Researcher: The target is a bacterial DUF86 domain-containing protein, with this sequence: MKDDRVYGQYIAERIARIERYTAAGEHAFYEDEKTQDAVLRNLQTLAESTQRLSEEIKQQYAVIDWRSISGFRNVVVHDYLGIDPRQIWRIVADDLPILKQVIHRMRRDLGAS

The starting antibody Fv, numbered sequentially along each chain, is: VH: EVQLVESGGGLIQPGGSLRLSCAASGFTSHVNFESWVRQAPGKGLEWVSVIWDIGIISYADSVKGRFTISRDNSKNTLYLQMSSLRAEDTAVYYCARRDRISGIYWGQGTMVTVSS VL: DIQMTQSPFTLSASVGDRVTITCRASQSKLSFLNWYQQKPGKAPKLLIYAFSILSSGVPSRFSGSESGTDFTLTISSLQPEDFATYYCQQYYGYRMTFGQGTKVEIK

In silico complex, binder last:
């Protein structure tokens, strides 16, 4: 429970960073490889933090697909093959908003108690 | 285009058995859960059962021990085996599926009537 | 299971009205909350998921909010196609429950 508060805070901070980095929108994201790398790095560290959340929290929030989020950690960036920035953008656009709502609620509940 | 199609409903006497099927097609993303939800005539929605992608199964207390949810991945089909049916099981039965990305999809339902 | 008590049970309103429907959770620990619209003879349609996120294609006049154990669906300006029954649904762990429903009728 104490560890959940710490990792919840870290996850929230990484989401906020990703939102700032992607604020210029989808097309700008596709044209900016430095931003793509920064977002990917933050997704990977975010995913590692979600693995540190307790089993109790993960069971409580089973509607979050924790396995899929953990998989962000294993995304491989190949200098010669590249990574499709559309794959990264789908995570940002589709997965992060749901996780953000759940993390916000989790942090309120943990902070309030 | 994503689609869920229920089948197997009908008229059955109390104590009887039926198996409902829900065939899924057009889904490209990973499933989070699949569920059966029923609605008695003129009544609200009632959750019946769920199977989660990690294999965990839950049942509403009203059907526990009488209904069994299962999935055949090779046919992309969800099942509800109903036994020891009672008049209060009379309802439209919907299947619902939540994908990882976008939300919850529903079939159009199949009617089960339990009457002598 | 967490009980969801929905109010009002029936609501009469005119086109253009602001409509508010409330679900109260029996406990504060629910994990996820959705809102559905259902018209007679049709399957439920997802309006809002994760408390306040609009489902794809849902008009912006629909919104969801929360305060404590109260969860609210608001229709800012009711349209003719919005006369329907509305349900909240919560998840906690591996289980889920629905509210009793709110029927929105023409005044």
């Amino acid at each position: 429970m104490k560890d959940d508060r710490v990792y919840g805070q870290y996850i929230a901070e990484r989401i906020a960073r990703i939102e700032r980095y992607t604020a210029a929108g989808e097309h700008a994201f596709y044209e900016d490889e430095k931003t793509q790398d920064a977002v990917l790095r933050n997704l990977q560290t975010l995913a590692e933090s979600t693995q540190r959340l307790s089993e109790e929290i993960k069971q409580q929030y089973a509607v979050i697909d924790w396995r899929s989020i953990s998989g962000f950690r294993n995304v491989v960036v190949h200098d010669y093959l590249g990574i499709d920035p559309r794959q990264i953008w789908r995570i940002v656009a589709d997965d992060l908003p749901i996780l953000k709502q759940v993390i916000h609620r989790m942090r309120r509940d943990l902070g309030a108690s | 285009e994503v689609q869920l199609v229920e089948s197997g409903g009908g008229l059955i006497q109390p104590g009887g058995s039926l198996r409902l099927s829900c065939a899924a097609s057009g889904f490209t993303s990973h499933v989070n859960f699949e569920s059966w939800v029923r609605q008695a005539p003129g009544k609200g929605l009632e959750w019946v059962s769920v199977i989660w992608d990690i294999g965990i199964i839950s049942y509403a207390d009203s059907v526990k021990g009488r209904f069994t949810i299962s999935r055949d991945n090779s046919k992309n089909t969800l099942y509800l085996q109903m036994s020891s049916l009672r008049a209060e099981d009379t309802a439209v039965y919907y299947c619902a599926r939540r994908d990882r990305i976008s939300g919850i999809y529903w079939g159009q339902g199949t009617m089960v009537t339990v009457s002598s | 299971d967490i009980q969801m008590t929905q109010s009002p049970f029936t609501l009469s309103a005119s086109v253009g009205d602001r409509v508010t429907i409330t679900c109260r959770a029996s406990q504060s620990k629910l994990s996820f909350l959705n809102w559905y619209q259902q018209k007679p003879g049709k399957a439920p349609k997802l309006l809002i998921y994760a408390f306040s996120i609009l489902s794809s294609g849902v008009p912006s006049r629909f919104s969801g909010s929360e305060s404590g154990t109260d969860f609210t669906l608001t229709i800012s300006s009711l349209q003719p196609e919005d006369f329907a029954t509305y349900y909240c649904q919560q998840y906690y762990g591996y289980r889920m429950t629905f509210g009793q429903g709110t029927k929105v009728e023409i005044k």

Modeller: Every structure and outcome here is a computed prediction, and nothing has been measured.

Researcher: The first design has L:Phe32→Tyr, in light-chain CDR-L1. The phenylalanine rests against the target's Val63, Ile98 and Val102. What does a hydroxyl do there?

Modeller: It is predicted to stabilize the complex, and this design becomes the incumbent. Tyrosine covers the same three hydrophobic residues, so the contacts don't explain the gain.

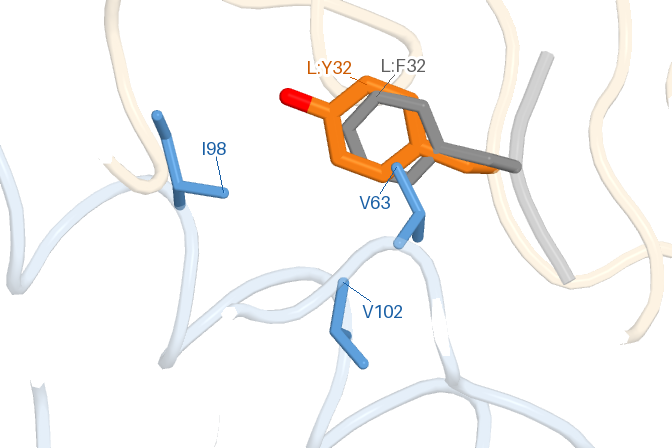
L:Phe32→Tyr beside target Val63, Ile98 and Val102, with the old side chain gray, the new one orange and the target's residues blue. In every panel, a dashed line is a polar contact in that particular model; the description keeps to bonds found in a majority of the models.

Researcher: Next come heavy-chain H:Asn32→Gly and H:Arg100→Lys, with L:Tyr49→Trp. Taking unprefixed residues as the target's, the asparagine grazes Val63 and Asp65, the arginine pairs with Asp95 near the like-charged Arg90, and the framework tyrosine meets Ile98.

Modeller: Together they are predicted to be strongly deleterious, so the incumbent stays. No reliable binding arrangement emerges, which leaves no new contacts to read and no way to single out a swap.

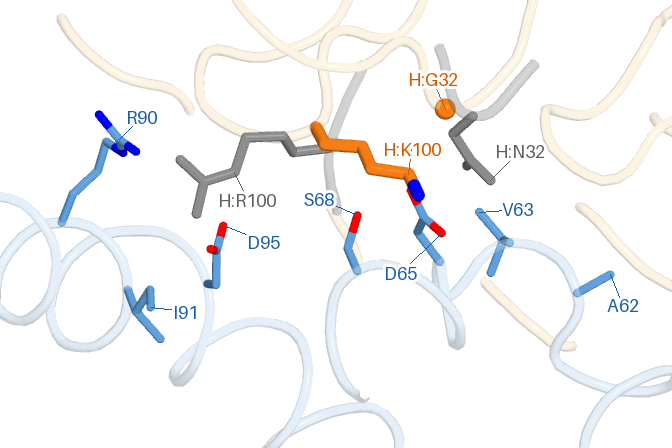
H:Arg100→Lys and H:Asn32→Gly, overlaid on the incumbent's pose, near Val63, Asp65, Arg90 and Asp95.

Researcher: What about H:Ile101→Leu in CDR-H3 and L:Tyr91→Phe in CDR-L3? The isoleucine lies against Ile64, Asp95 and Ile98, the tyrosine against Val63.

Modeller: The pair is predicted to be beneficial, and both swaps are carried forward. Leucine keeps Ile64 and Asp95 while trading Ile98 for Asp65, and phenylalanine stays on Val63. Leucine's branching may fit better, or shedding a hydroxyl may suit the nonpolar valine, but their shares can't be separated.

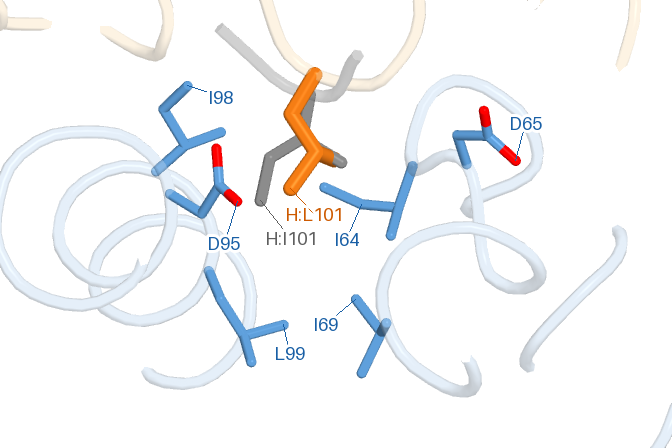
H:Ile101→Leu among Ile64, Asp65, Asp95 and Ile98.

Researcher: Now L:Phe51→Tyr, L:Ser52→Gln and L:Tyr94→Leu. In CDR-L2, the phenylalanine leans on Arg105 and the serine just reaches Gln101. The CDR-L3 tyrosine covers Gln59 and Ala62.

Modeller: This set is predicted to destabilize the complex greatly and is dropped. L:Tyr51 adds a hydrogen bond to Arg105 and L:Gln52 settles against Gln101, but L:Leu94 only skims its partners, and L:Phe71 loses Arg105. The lost packing may outweigh the new contacts.

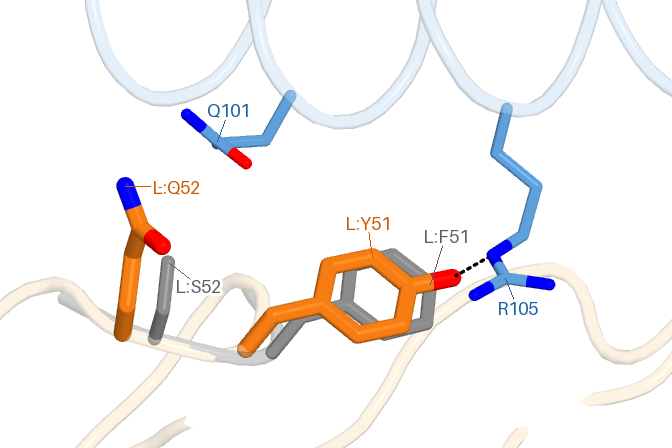
L:Phe51→Tyr and L:Ser52→Gln with Gln101 and Arg105.

Researcher: H:Ser29, in CDR-H1, has no consistent partner. How does H:Ser29→Asp fare?

Modeller: It is predicted to be neutral and isn't adopted. The aspartate only brushes Arg90, probably too loosely for the opposite charges to help.

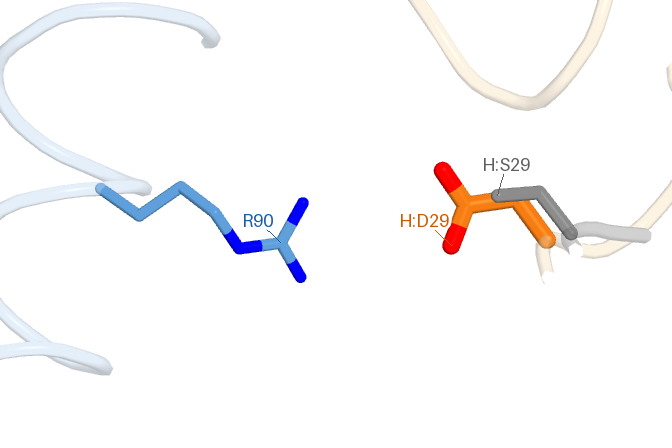
H:Ser29→Asp near Arg90.

Researcher: Take L:Ser31→Glu with L:Ile53→Leu. The serine hydrogen-bonds to the Gln60 backbone and touches Tyr61, while the isoleucine sits on Pro97, Ile98 and Gln101.

Modeller: The prediction is strongly deleterious, and the incumbent holds. The antibody's placement becomes uncertain. A long, charged glutamate might fit poorly so near the target's backbone, though the leucine could also be responsible.

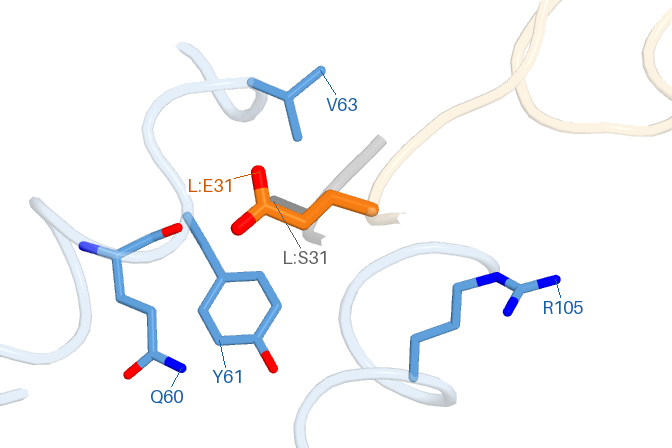
L:Ser31→Glu with Gln60, Tyr61, Val63 and Arg105.

Researcher: And L:Tyr94→Asn alone, replacing the ring on Gln59 and Ala62?

Modeller: That swap is predicted to destabilize the complex, so tyrosine stays. Asparagine leaves Ala62 and hardly reaches Gln59. The heavy chain picks up contacts, but the H:Asp53 salt bridge to Arg67 and the L:Ser31 bond to Gln60 disappear. The broad ring probably helps seat the whole interface.

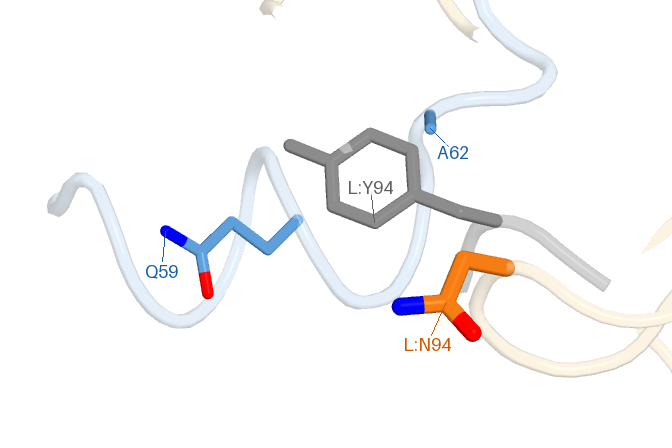
L:Tyr94→Asn beside Gln59 and Ala62.

Researcher: Another design combines H:Arg98→Tyr, L:Ser31→Asn and L:Tyr92→Lys. The arginine hydrogen-bonds to the Val63 backbone, the serine meets Gln60 and Tyr61, and the tyrosine lies against Gln60.

Modeller: It is predicted to be highly deleterious and is set aside. H:Tyr98 finds no lasting partner, while L:Asn31 and L:Lys92 merely graze Tyr61 and Gln60, respectively. The antibody shifts, and H:Leu101 comes off Ile64 and Asp65. Loosening several holds on one target loop likely adds up.

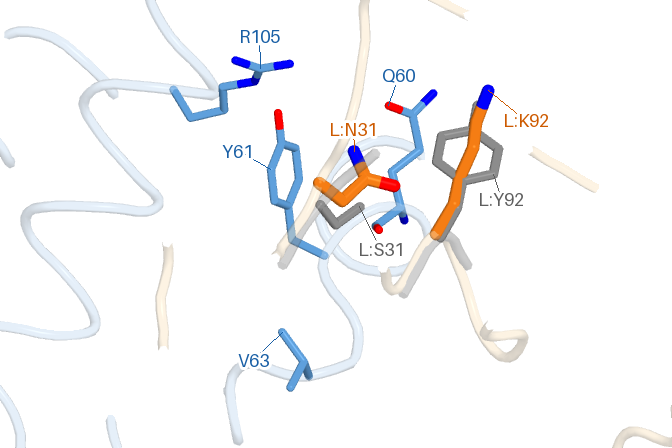
L:Ser31→Asn and L:Tyr92→Lys near Gln60, Tyr61 and Val63.

Researcher: What of L:Leu30→Pro, L:Ser31→Asp and L:Ser52→Ile? The leucine brushes Arg105, L:Ser31 contacts Gln60 and Tyr61, and L:Ser52 brushes Gln101.

Modeller: They are predicted to destabilize the complex severely, and none is kept. There is no dependable pose to inspect. Proline could distort CDR-L1, and an acid at L:31 again accompanies a poor prediction, but neither is isolated.

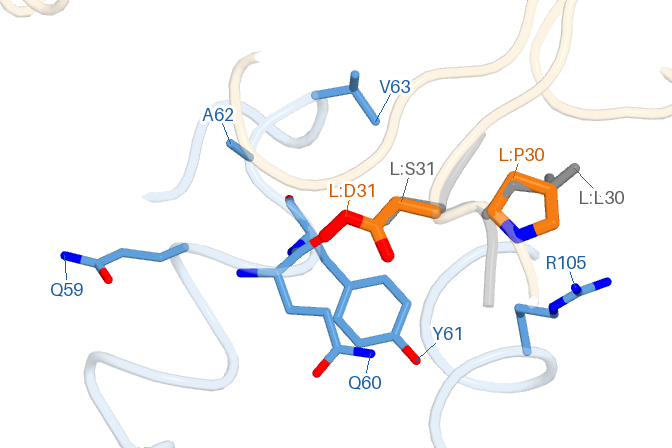
L:Ser31→Asp and L:Leu30→Pro near Gln60, Tyr61 and Arg105.

Researcher: Consider H:Val31→Glu and L:Ile53→Tyr. The valine has a glancing contact with Arg67, and the isoleucine covers Pro97, Ile98 and Gln101.

Modeller: The incumbent remains, as this pair is predicted to be strongly deleterious. Glutamate forms no stable contact, even with Arg67. Tyrosine keeps Pro97 and Gln101 and hydrogen-bonds to the Pro97 backbone, but gives up Ile98. That hydrophobic contact may matter more, although the acid could carry its own cost.

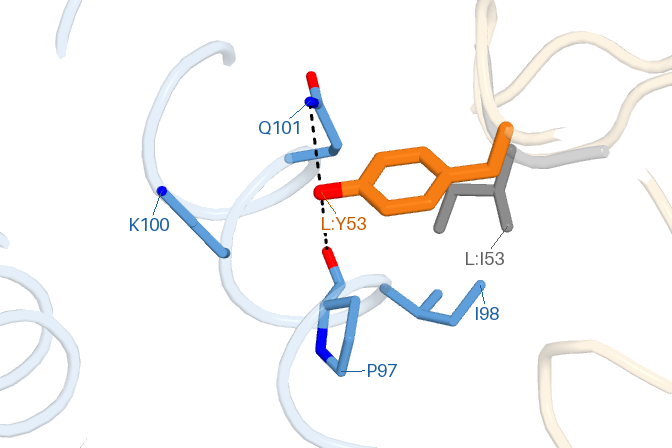
L:Ile53→Tyr with Pro97, Ile98 and Gln101.

Researcher: Suppose three rings change: L:Phe51→Leu, L:Tyr92→His and L:Tyr94→Arg. The first rests on Arg105, the second on Gln60, the third on Gln59 and Ala62.

Modeller: That is predicted to destabilize the complex sharply, so all three are retained as they were. Leucine scarcely reaches Gln101 and Arg105, histidine has no steady partner, and arginine only skims Gln59. L:Tyr32 also loses Val102. Large flat side chains seem to supply packing that these replacements don't.

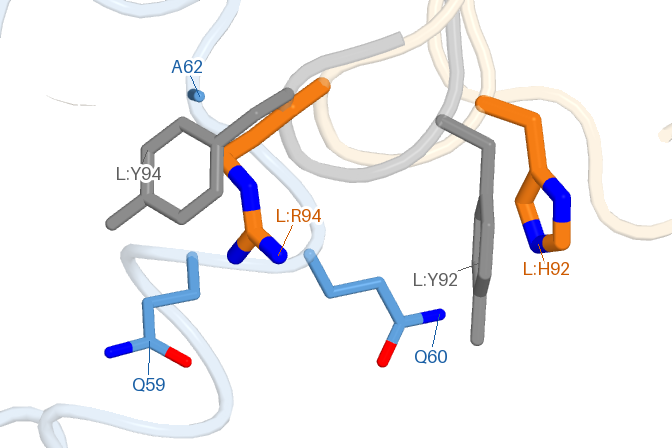
L:Tyr94→Arg and L:Tyr92→His beside Gln59, Gln60 and Ala62.

Researcher: Then L:Tyr32→Glu, L:Tyr49→Trp and L:Gly93→Pro? L:Tyr32 covers Val63, Ile98 and Val102, L:Tyr49 meets Ile98, and the glycine's backbone hydrogen-bonds to that of Gln60.

Modeller: The combination is predicted to be severely deleterious and goes no further. No trustworthy pose results. Plausibly, glutamate puts a charge on a hydrophobic patch, proline removes a backbone NH and restricts the loop, or tryptophan crowds Ile98.

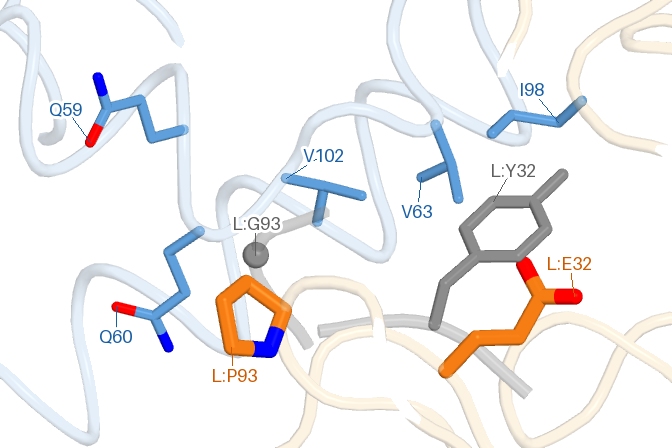
L:Tyr32→Glu and L:Gly93→Pro with Gln60, Val63, Ile98 and Val102.

Researcher: How about H:His30→Asp, H:Asn32→Leu and L:Lys29→Ile? The histidine lies against Arg67, the asparagine against Asp65, and the lysine just touches Gln60.

Modeller: They are predicted to destabilize the complex greatly and are discarded. With the placement unresolved, the cause is unclear. Both designs replacing H:Asn32 end this way, hinting that a small polar residue suits Asp65, but both carry other swaps.

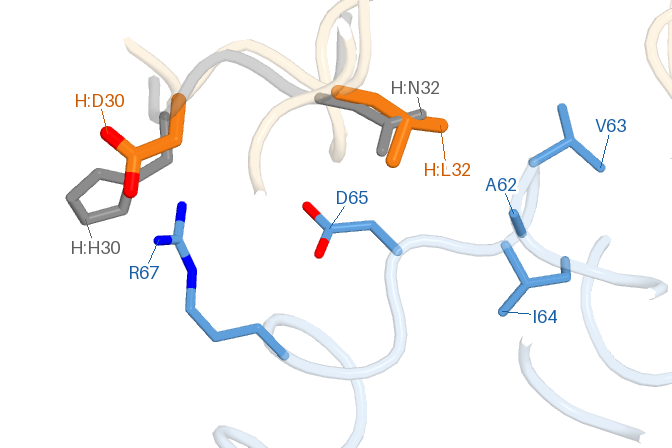
H:Asn32→Leu and H:His30→Asp, overlaid on the incumbent's pose, near Asp65 and Arg67.

Researcher: Next are H:Arg98→Gly, H:Arg100→Lys and L:Leu30→Ser. The arginines bond to the Val63 backbone and the Asp95 carboxylate, respectively, and the leucine grazes Arg105.

Modeller: This design is predicted to be deleterious, leaving the incumbent in place. Lysine preserves the salt bridge, and the L:Ser30 backbone hydrogen-bonds to Arg105. Glycine, however, loses Val63. H:Asn32 picks up a bond to that backbone, but it may not make up for the missing arginine.

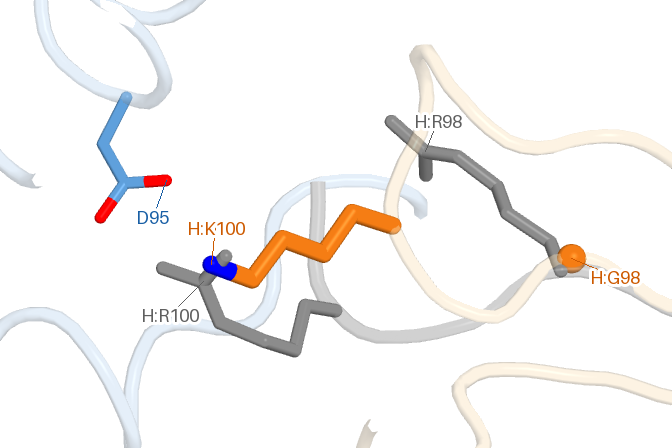
H:Arg100→Lys and H:Arg98→Gly with Asp95, the incumbent overlaid on the new pose.

Researcher: What happens with H:His30→Phe and L:Leu30→Ile? The histidine touches Arg67, and the leucine lightly meets Arg105.

Modeller: The pair is predicted to be neutral, and neither swap is taken up. Phenylalanine has no regular partner, and isoleucine grazes Arg105 as before. H:Asn32 loses Asp65, and L:Ser28 loses its backbone bond to Arg105, so these contacts appear dispensable.

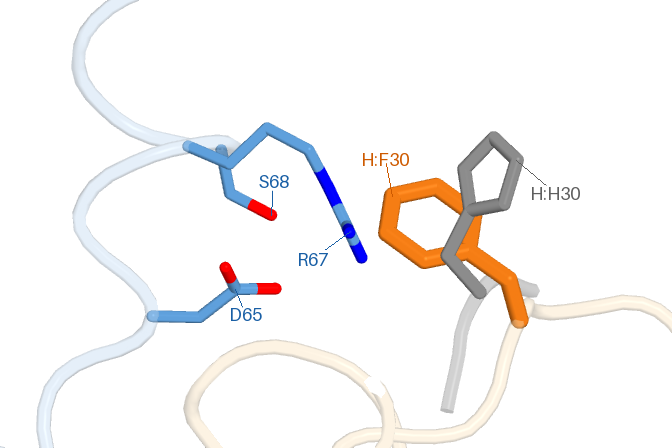
H:His30→Phe near Asp65, Arg67 and Ser68.

Researcher: Now L:Tyr32→Asn, L:Ala50→Pro and L:Gly93→Ala. The tyrosine spans Val63, Ile98 and Val102, the alanine meets Ile98 and Gln101, and the glycine bonds to the Gln60 backbone.

Modeller: A large destabilization of the complex is predicted, and the incumbent stands. Proline adds Val102, and the CDR-L2 backbone gains bonds to Gln101. But asparagine keeps only Val63, L:Ala93 lacks the Gln60 bond, and H:Trp52 and L:Tyr92 lose Val63 and Gln60. The gains probably can't offset that poorer fit.

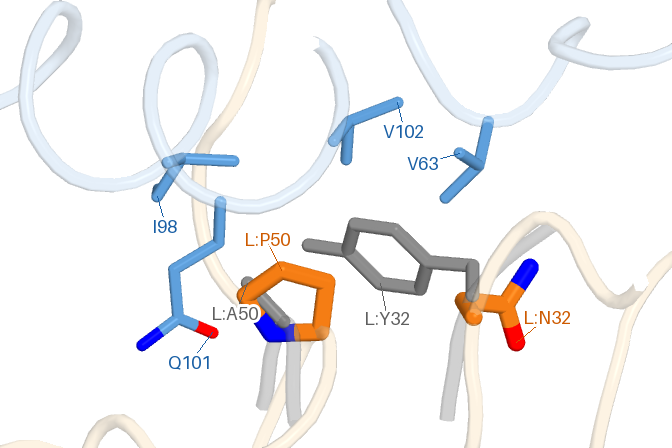
L:Ala50→Pro and L:Tyr32→Asn with Val63, Ile98, Gln101 and Val102.

Researcher: And L:Leu30→Ile, L:Ser31→Ala and L:Phe51→Trp? The leucine brushes Arg105, the serine bonds to Gln60 and touches Tyr61, and the phenylalanine leans on Arg105.

Modeller: These are predicted to stabilize the complex, and all three join the incumbent. Tryptophan spreads across Gln101, Val102 and Arg105. Alanine keeps Tyr61 without the hydrogen bond, suggesting that small size matters more there. Isoleucine grazes Tyr61, and L:Lys29 gains Asp109. The wider ring is a plausible contributor, though it is never tried alone.

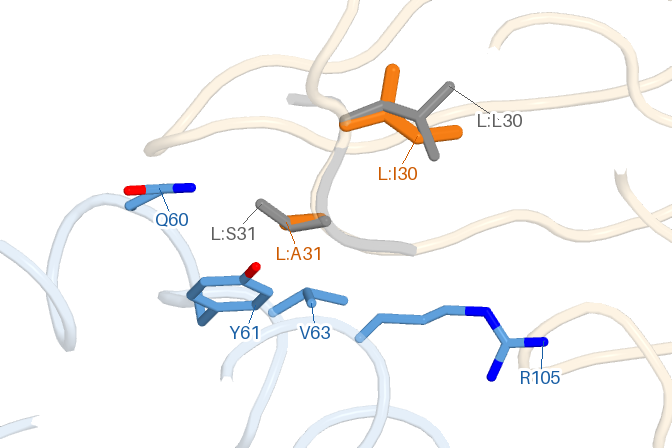
L:Ser31→Ala and L:Leu30→Ile near Gln60, Tyr61, Val63 and Arg105.

Researcher: Which design is best overall?

Modeller: That one, which carries H:Ile101→Leu, L:Leu30→Ile, L:Ser31→Ala, L:Phe32→Tyr, L:Phe51→Trp and L:Tyr91→Phe. It is predicted to be far more stable in complex than the starting antibody, with a confidently modelled interface. Its sequence is: VH: EVQLVESGGGLIQPGGSLRLSCAASGFTSHVNFESWVRQAPGKGLEWVSVIWDIGIISYADSVKGRFTISRDNSKNTLYLQMSSLRAEDTAVYYCARRDRLSGIYWGQGTMVTVSS VL: DIQMTQSPFTLSASVGDRVTITCRASQSKIAYLNWYQQKPGKAPKLLIYAWSILSSGVPSRFSGSESGTDFTLTISSLQPEDFATYYCQQFYGYRMTFGQGTKVEIK

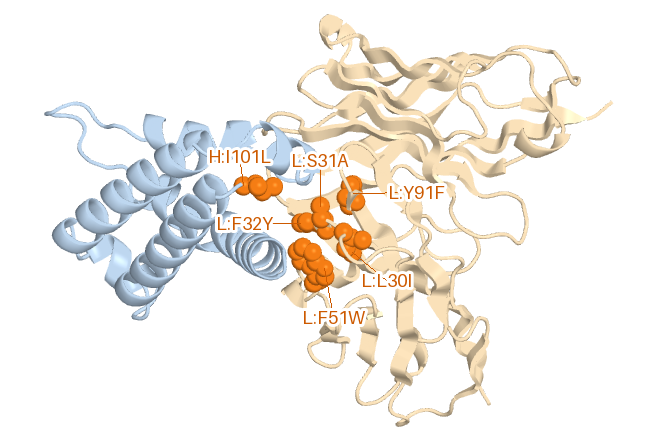
The whole final complex, with the target pale blue, the antibody pale orange and the side chains that differ from the start as orange spheres.

Researcher: So what does this target want from a binder?

Modeller: The predictions favor broad packing over the loop around Val63 and the helix bearing Ile98, Val102 and Arg105. That means aromatic rings at L:32, L:49, L:51, L:91 and H:52, and branched hydrophobic residues at L:53 and H:101. They favor tyrosines at L:92 and L:94 against Gln59, Gln60 and Ala62, a small residue at L:31, and glycine at L:93 for its backbone bond.

The favored design also has H:Arg98 holding the Val63 backbone, and salt bridges from H:Arg100 to Asp95, H:Asp53 to Arg67, and L:Glu66 to Arg105 and Arg108.

The predictions discourage replacing contact rings with smaller or charged side chains, placing acids at L:31, adding prolines to the light-chain loops, and trading packing for a hydrogen bond. Most of these warnings come from combined swaps. The clearest single-swap evidence favors tyrosine at L:32 and L:94.